Engineer: A tryptophan beside an arginine marks the site on our target, a DUF4913 domain-containing protein from Aeromicrobium.

The target sequence is: MTNVDDAFAGLDGGEQSPENSHQKTEYASLAEFVEDFLLEMCWRDTSAASAIWCPEWWRHPAAILRLDALWRSFEALRLDPALGMSTWLLQHADPHMAVLTDPQGPFKGCNKEHISRSRKIPTDRAPRDIFLADE

The starting minibinder, 64 residues long, is: PSEEELSRYALENPEALLLWGAPFADWVLDFVRRRRENGPEGLDEDERREFFESLRIFVRLRGN

In silico complex, binder last:
Amino acid sequence: MTNVDDAFAGLDGGEQSPENSHQKTEYASLAEFVEDFLLEMCWRDTSAASAIWCPEWWRHPAAILRLDALWRSFEALRLDPALGMSTWLLQHADPHMAVLTDPQGPFKGCNKEHISRSRKIPTDRAPRDIFLADE
Amino acid sequence: PSEEELSRYALENPEALLLWGAPFADWVLDFVRRRRENGPEGLDEDERREFFESLRIFVRLRGN
């Protein structure tokens, strides 16, 4: 049996690293996407006059869930040059930004500065320690 | 995951936090440091709740 490892590696072409994959993101972090694209290019004074935004948006769980979804859908849809951005704007950015900037939305109670507050929706809980007198 | 497991995750993975940006990462590491120094009861309850909810979402979306 011949020990042949043909993997012809030394290709002299002055070659560089493997090419950047098409999965490279345009923005390296959520904060870069939000601050450099979403707020700079997509959201302006044309929002409703009552719109609000917390400067420490990352401290709001309900907001960051939507913002991360926006970032990831942007990174996927931007790859379709025909319909990607139109789809992203109509199906993702417009509806989520309307919720995010609503004075009763995830940033409620914040404007121009962050205010930490806990908000729970009141619920009745099922009893856990019910003792039934059966016999 | 528990608050202790989330706090440990943050301390063991500081570079992963940068996925959401430096301000997020700084907030997380500062909060975890304060929690270690003062105990969970020494922290503002509203900030504590918002912190662990945000960190839990981060960990879930990272697929950890």

How do they meet?

Analyst: The structures and outcomes here are a model's predictions, plausible but never measured. That tryptophan, target W58, lies against binder P23, F24 and W27, and target R59 pairs with binder E47 and E50. Binder L19 and W20 cover target L30, I64, D68 and W71.

Engineer: What does L19G+F24M do to the binder?

Analyst: Predicted affinity falls. Glycine keeps the backbone hydrogen bond to target L30 but has no side chain to cover W71. Methionine retains target W58 and adds W57, while binder W20 loses target L30 and D68. Lost packing may explain it, though either mutation could be responsible.

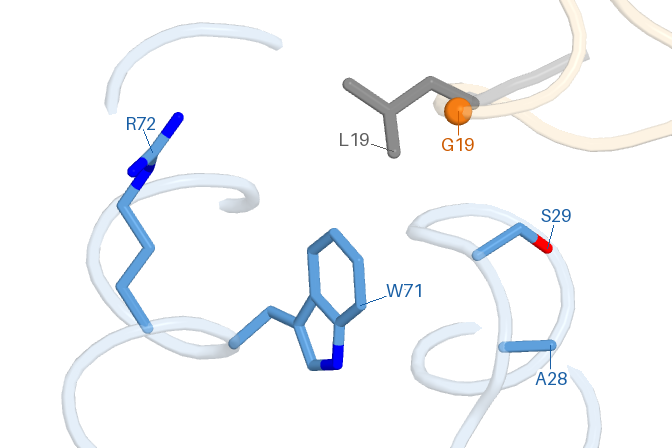
L19G is shown near target W71 and R72, with the old side chain gray, the new orange and target residues blue. Each close-up shows one of several predicted models, with close polar atoms joined by dashes; the description keeps to bonds found in a majority of the models.

Engineer: And E50W+E53L?

Analyst: Predicted binding is about the same, so the start remains the working design. Tryptophan trades a salt bridge to target R59 and hydrogen bonds to H114 and S116 for broad packing, which may compensate. Leucine touches target P61, as the glutamate does.

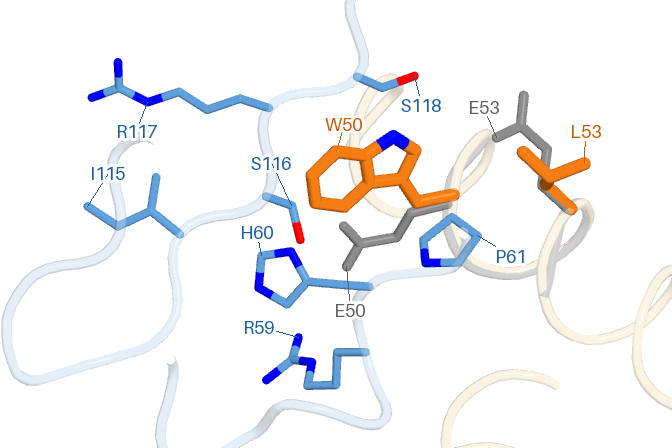
E50W+E53L appears by target R59, P61 and S116, with the old binder overlaid on the new pose.

Engineer: What about P23Y+E50L?

Analyst: Predicted affinity drops sharply. The original proline rests against target W58 and the glutamate makes polar bonds that leucine cannot. The variant has no reliable placement, so the cause is uncertain.

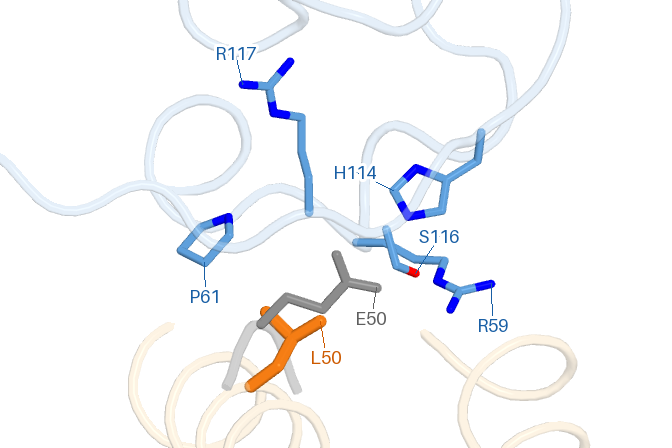
E50L is overlaid on the earlier pose near target R59, H114 and S116.

Engineer: How does G42A+R62Y fare?

Analyst: It is predicted to bind far better and becomes the working design. Arginine 62, on the binder's fourth helix, has no stable partner, whereas tyrosine packs against target D68 and R72 and hydrogen-bonds to both. A ring with a polar tip plausibly suits that charged pair. Binder E50 loses its salt bridge, and binder L61 leaves target D68. Loop position 42 makes no lasting contact either way, though alanine could contribute indirectly.

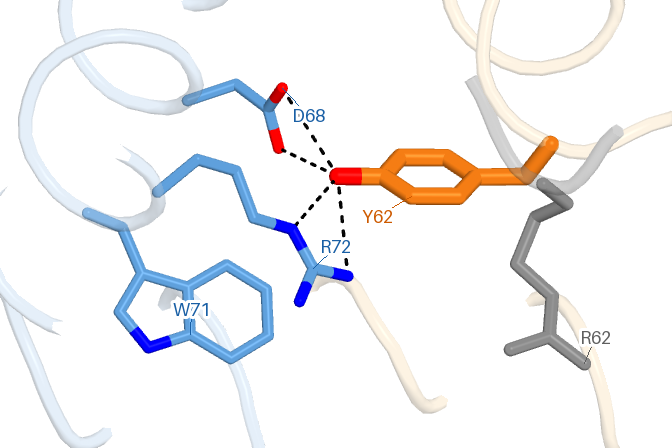
R62Y is shown with target D68, W71 and R72.

Engineer: From there, what does P1L+S2A do?

Analyst: Predicted affinity hardly moves, and neither mutation is kept. These terminal positions have no regular target contact before or after.

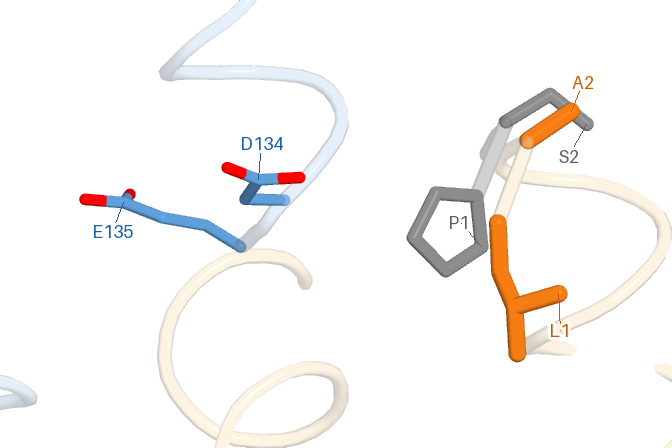
P1L+S2A is drawn with target D134 and E135.

Engineer: And S2N+W20M?

Analyst: Expected binding is similar, so the working design stands. Methionine keeps target I64 but exchanges L30 and D68 for W57 and W58 as the binder shifts. Another hydrophobic side chain apparently can serve here. Binder position 2 stays unengaged.

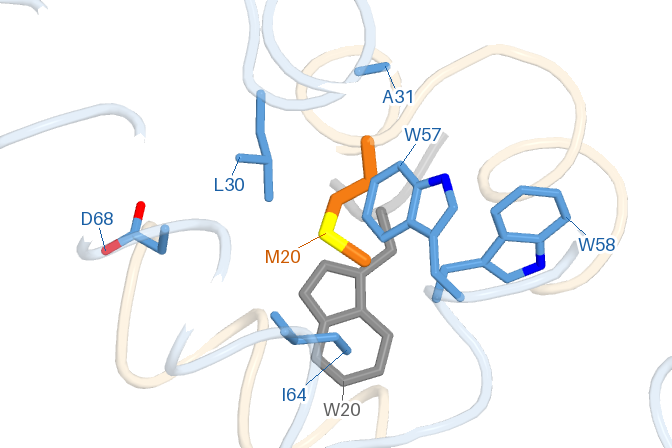
W20M appears among target L30, W57, W58, I64 and D68.

Engineer: What happens with L18V+E47F?

Analyst: Predicted binding is weaker. Binder position 18 only grazes target S29 either way. Phenylalanine gives up the salt bridge to target R59 for a glancing contact, a likely cost even though binder E50 regains its own bridge.

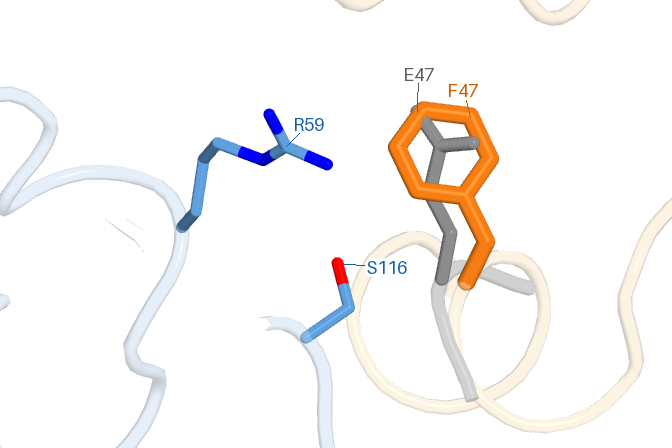
E47F is shown beside target R59 and S116.

Engineer: Suppose the step is E47N+Y62R.

Analyst: Predicted affinity falls steeply. Asparagine replaces the salt bridge with hydrogen bonds to target R59 and S116, and the binder moves. Arginine loses tyrosine's hold on target D68 and R72, which supports a role for the ring without isolating it.

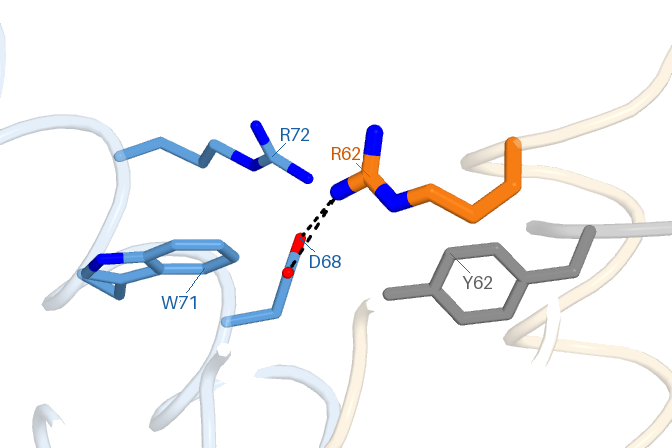
Y62R is drawn with target D68, W71 and R72.

Engineer: What about W20D+Y62W?

Analyst: That is expected to hurt greatly, and no dependable pose emerges. Both original residues hydrogen-bond to target D68. Aspartate would remove a large hydrophobic surface and bring negative charge near that acid, but its effect cannot be separated from the new tryptophan's.

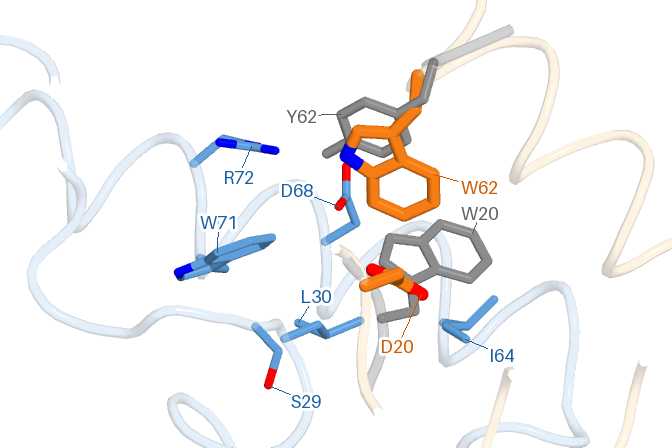
W20D+Y62W is overlaid on the earlier pose near target L30, I64, D68 and R72.

Engineer: And E3A+Y62Q?

Analyst: Predicted affinity decreases. Binder position 3 stays outside the interface. Glutamine merely brushes target R72 and loses D68, suggesting that a polar group alone cannot replace tyrosine.

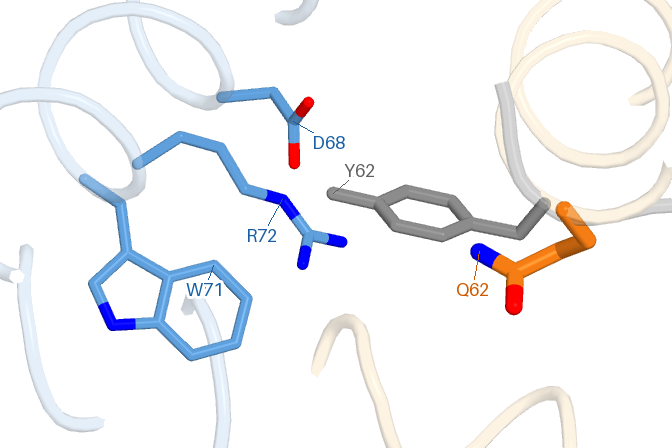
Y62Q appears beside target D68, W71 and R72.

Engineer: How does L6V+G21E do?

Analyst: It is predicted to bind far worse, with its placement unresolved. In the working design, binder L6 has no stable target contact and G21 skims target S29 and A31. Those contacts explain little, though the binder's loop may need glycine's small size or flexibility.

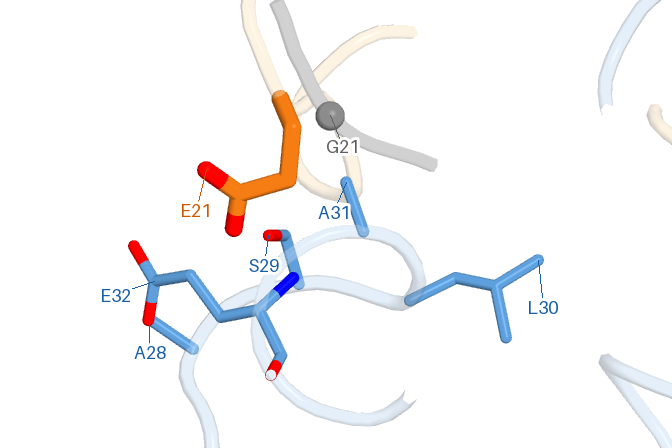
G21E is overlaid on the earlier pose near target S29, A31 and E32.

Engineer: What comes of L19S+E47T?

Analyst: Predicted affinity falls. Serine preserves the backbone bond to target L30 but loses W71, as glycine does, so leucine's hydrophobic bulk probably matters. Threonine also forfeits the salt bridge to target R59, and the binder repositions.

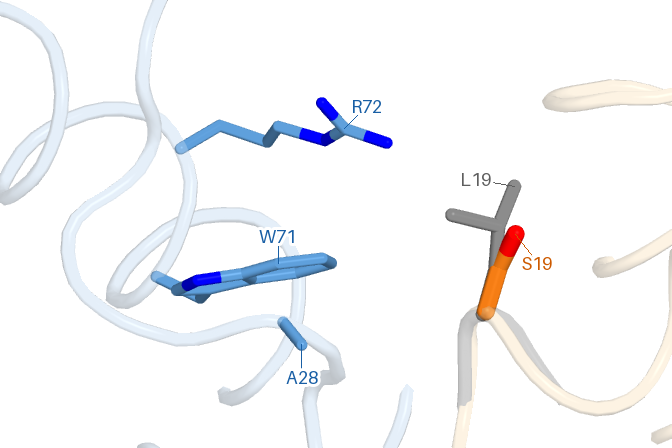
L19S is shown with target A28, W71 and R72.

Engineer: And F24D+E47R?

Analyst: Predicted binding is much weaker. No trustworthy pose shows the new contacts, but aspartate would put charge where phenylalanine lies against target W58 and I64. Arginine would face target R59 with a like charge. Either could be costly.

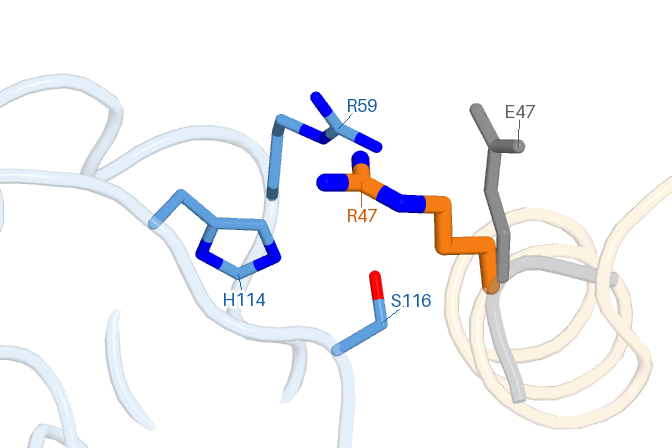
E47R is overlaid on the earlier pose near target R59, H114 and S116.

Engineer: What does S2D+S54N change?

Analyst: Predicted affinity stays level, and the step is not kept. Asparagine turns serine's faint contacts into a hydrogen bond to the target's R59 backbone and packing against P61. Binder I57 loses target L65, perhaps offsetting that, and binder position 2 remains uninvolved.

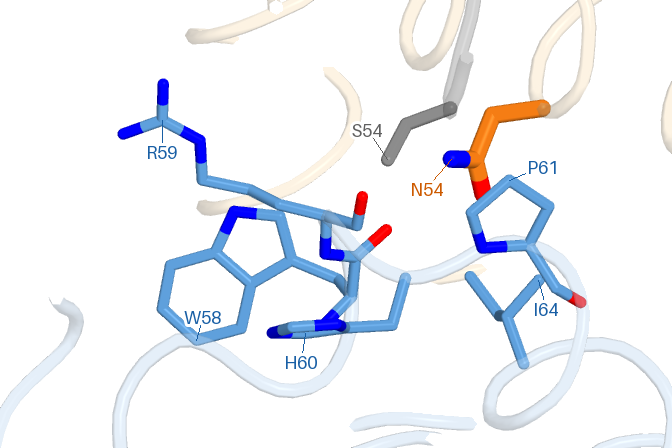
S54N appears among target W58, R59 and P61.

Engineer: How about E50W+Y62E?

Analyst: Expected affinity decreases greatly. Tryptophan loses glutamate's hydrogen bonds to target H114 and S116, reaching only P61 in a shifted pose. The new glutamate at 62 pairs with target R72 but sits near D68, so repulsion may undercut the attraction. Since E50W also appears in a neutral step, suspicion leans toward Y62E.

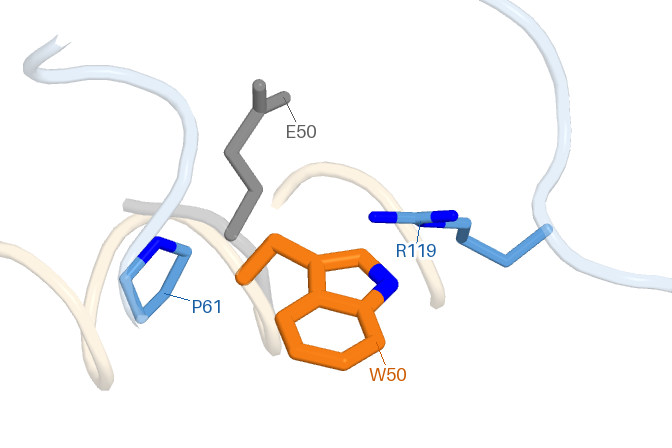
E50W appears near target P61 and R119, with the old binder overlaid on the new pose.

Engineer: And E3Q+E50R?

Analyst: That is expected to hurt. The binder shifts, and arginine rests against target P61 without glutamate's bonds to H114 and S116. Losing that target loop seems the likelier cause, since binder position 3 still has no partner.

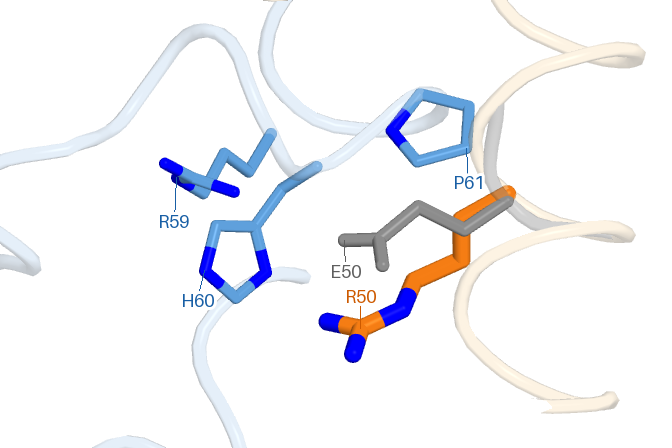
E50R appears by target R59, H60 and P61, with the old binder overlaid on the new pose.

Engineer: What happens with L19E+P23Q?

Analyst: Predicted affinity falls a long way, and the binder cannot be placed with confidence. Leucine and proline cover target W71 and W58 respectively, and polar replacements presumably suit those rings poorly.

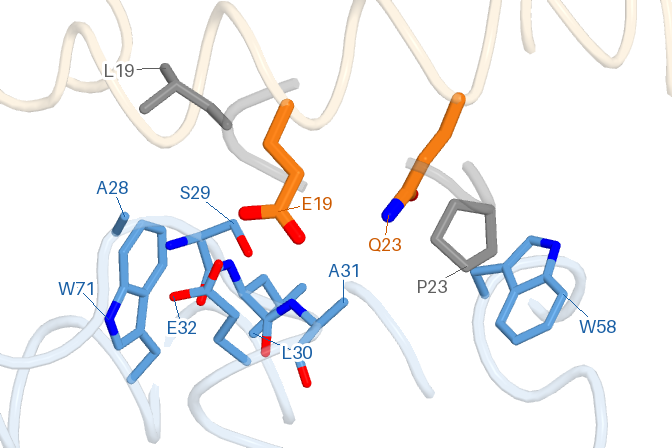
L19E+P23Q is overlaid on the earlier pose near target L30, W58 and W71.

Engineer: What about E50D+Y62A?

Analyst: It is predicted to bind worse. Aspartate keeps the charge but touches target P61 instead of H114 and S116, perhaps because it is shorter. Alanine loses target D68 and scarcely reaches R72. Both losses may count.

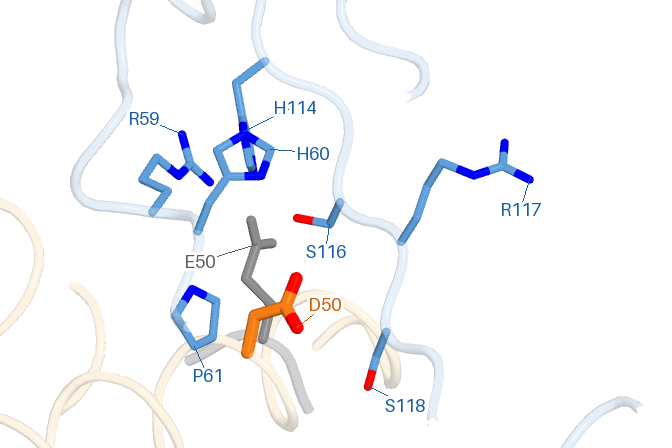
E50D is shown with target P61, H114 and S116.

Engineer: And A22P+F51V?

Analyst: Predicted affinity rises, making this the working design. Neither position holds a lasting target contact before or after, so direct contacts don't explain the gain. Proline might steady the start of the binder's third helix, but valine could matter as much.

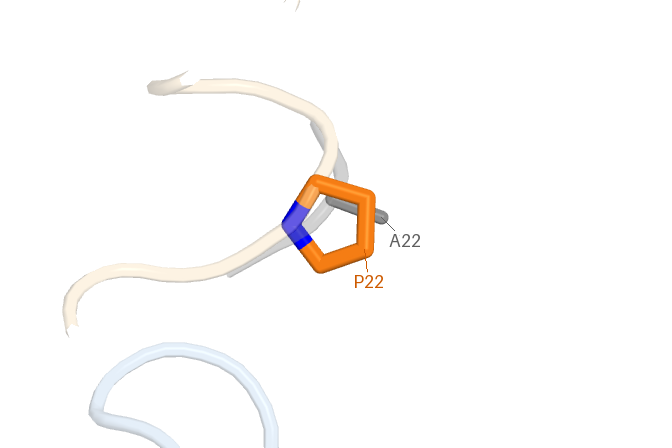
A22P is shown with no target residue near enough to draw.

Engineer: Which design is best overall?

Analyst: The one carrying A22P+G42A+F51V+R62Y, which has a confidently modelled interface and is predicted to bind far better than the start.

Its sequence is: PSEEELSRYALENPEALLLWGPPFADWVLDFVRRRRENGPEALDEDERREVFESLRIFVRLYGN

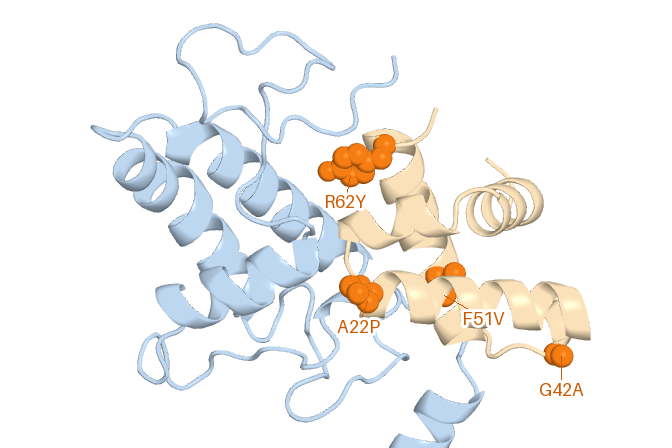
The whole complex shows the target pale blue and the binder pale orange, with A22P+G42A+F51V+R62Y as orange spheres.

Engineer: So what does this target want from a binder?

Analyst: The predictions favor a hydrophobic center with polar partners around it. Binder L19 covers target W71 and bonds to the L30 backbone. Binder W20 lies against target L30, I64 and D68, although methionine seems tolerated there. Binder P23, F24 and W27 surround target W58, while binder I57 covers target P61 and L65.

Around that center, they favor tyrosine at binder position 62 for target D68 and R72, glutamate at 47 for target R59, and a side chain at 50 that reaches target H114 and S116, as glutamate does. They argue against small or charged residues in the hydrophobic center, arginine at binder positions 47 or 50, and replacing binder G21 or Y62. Because the mutations come in pairs, each of these preferences remains an inference.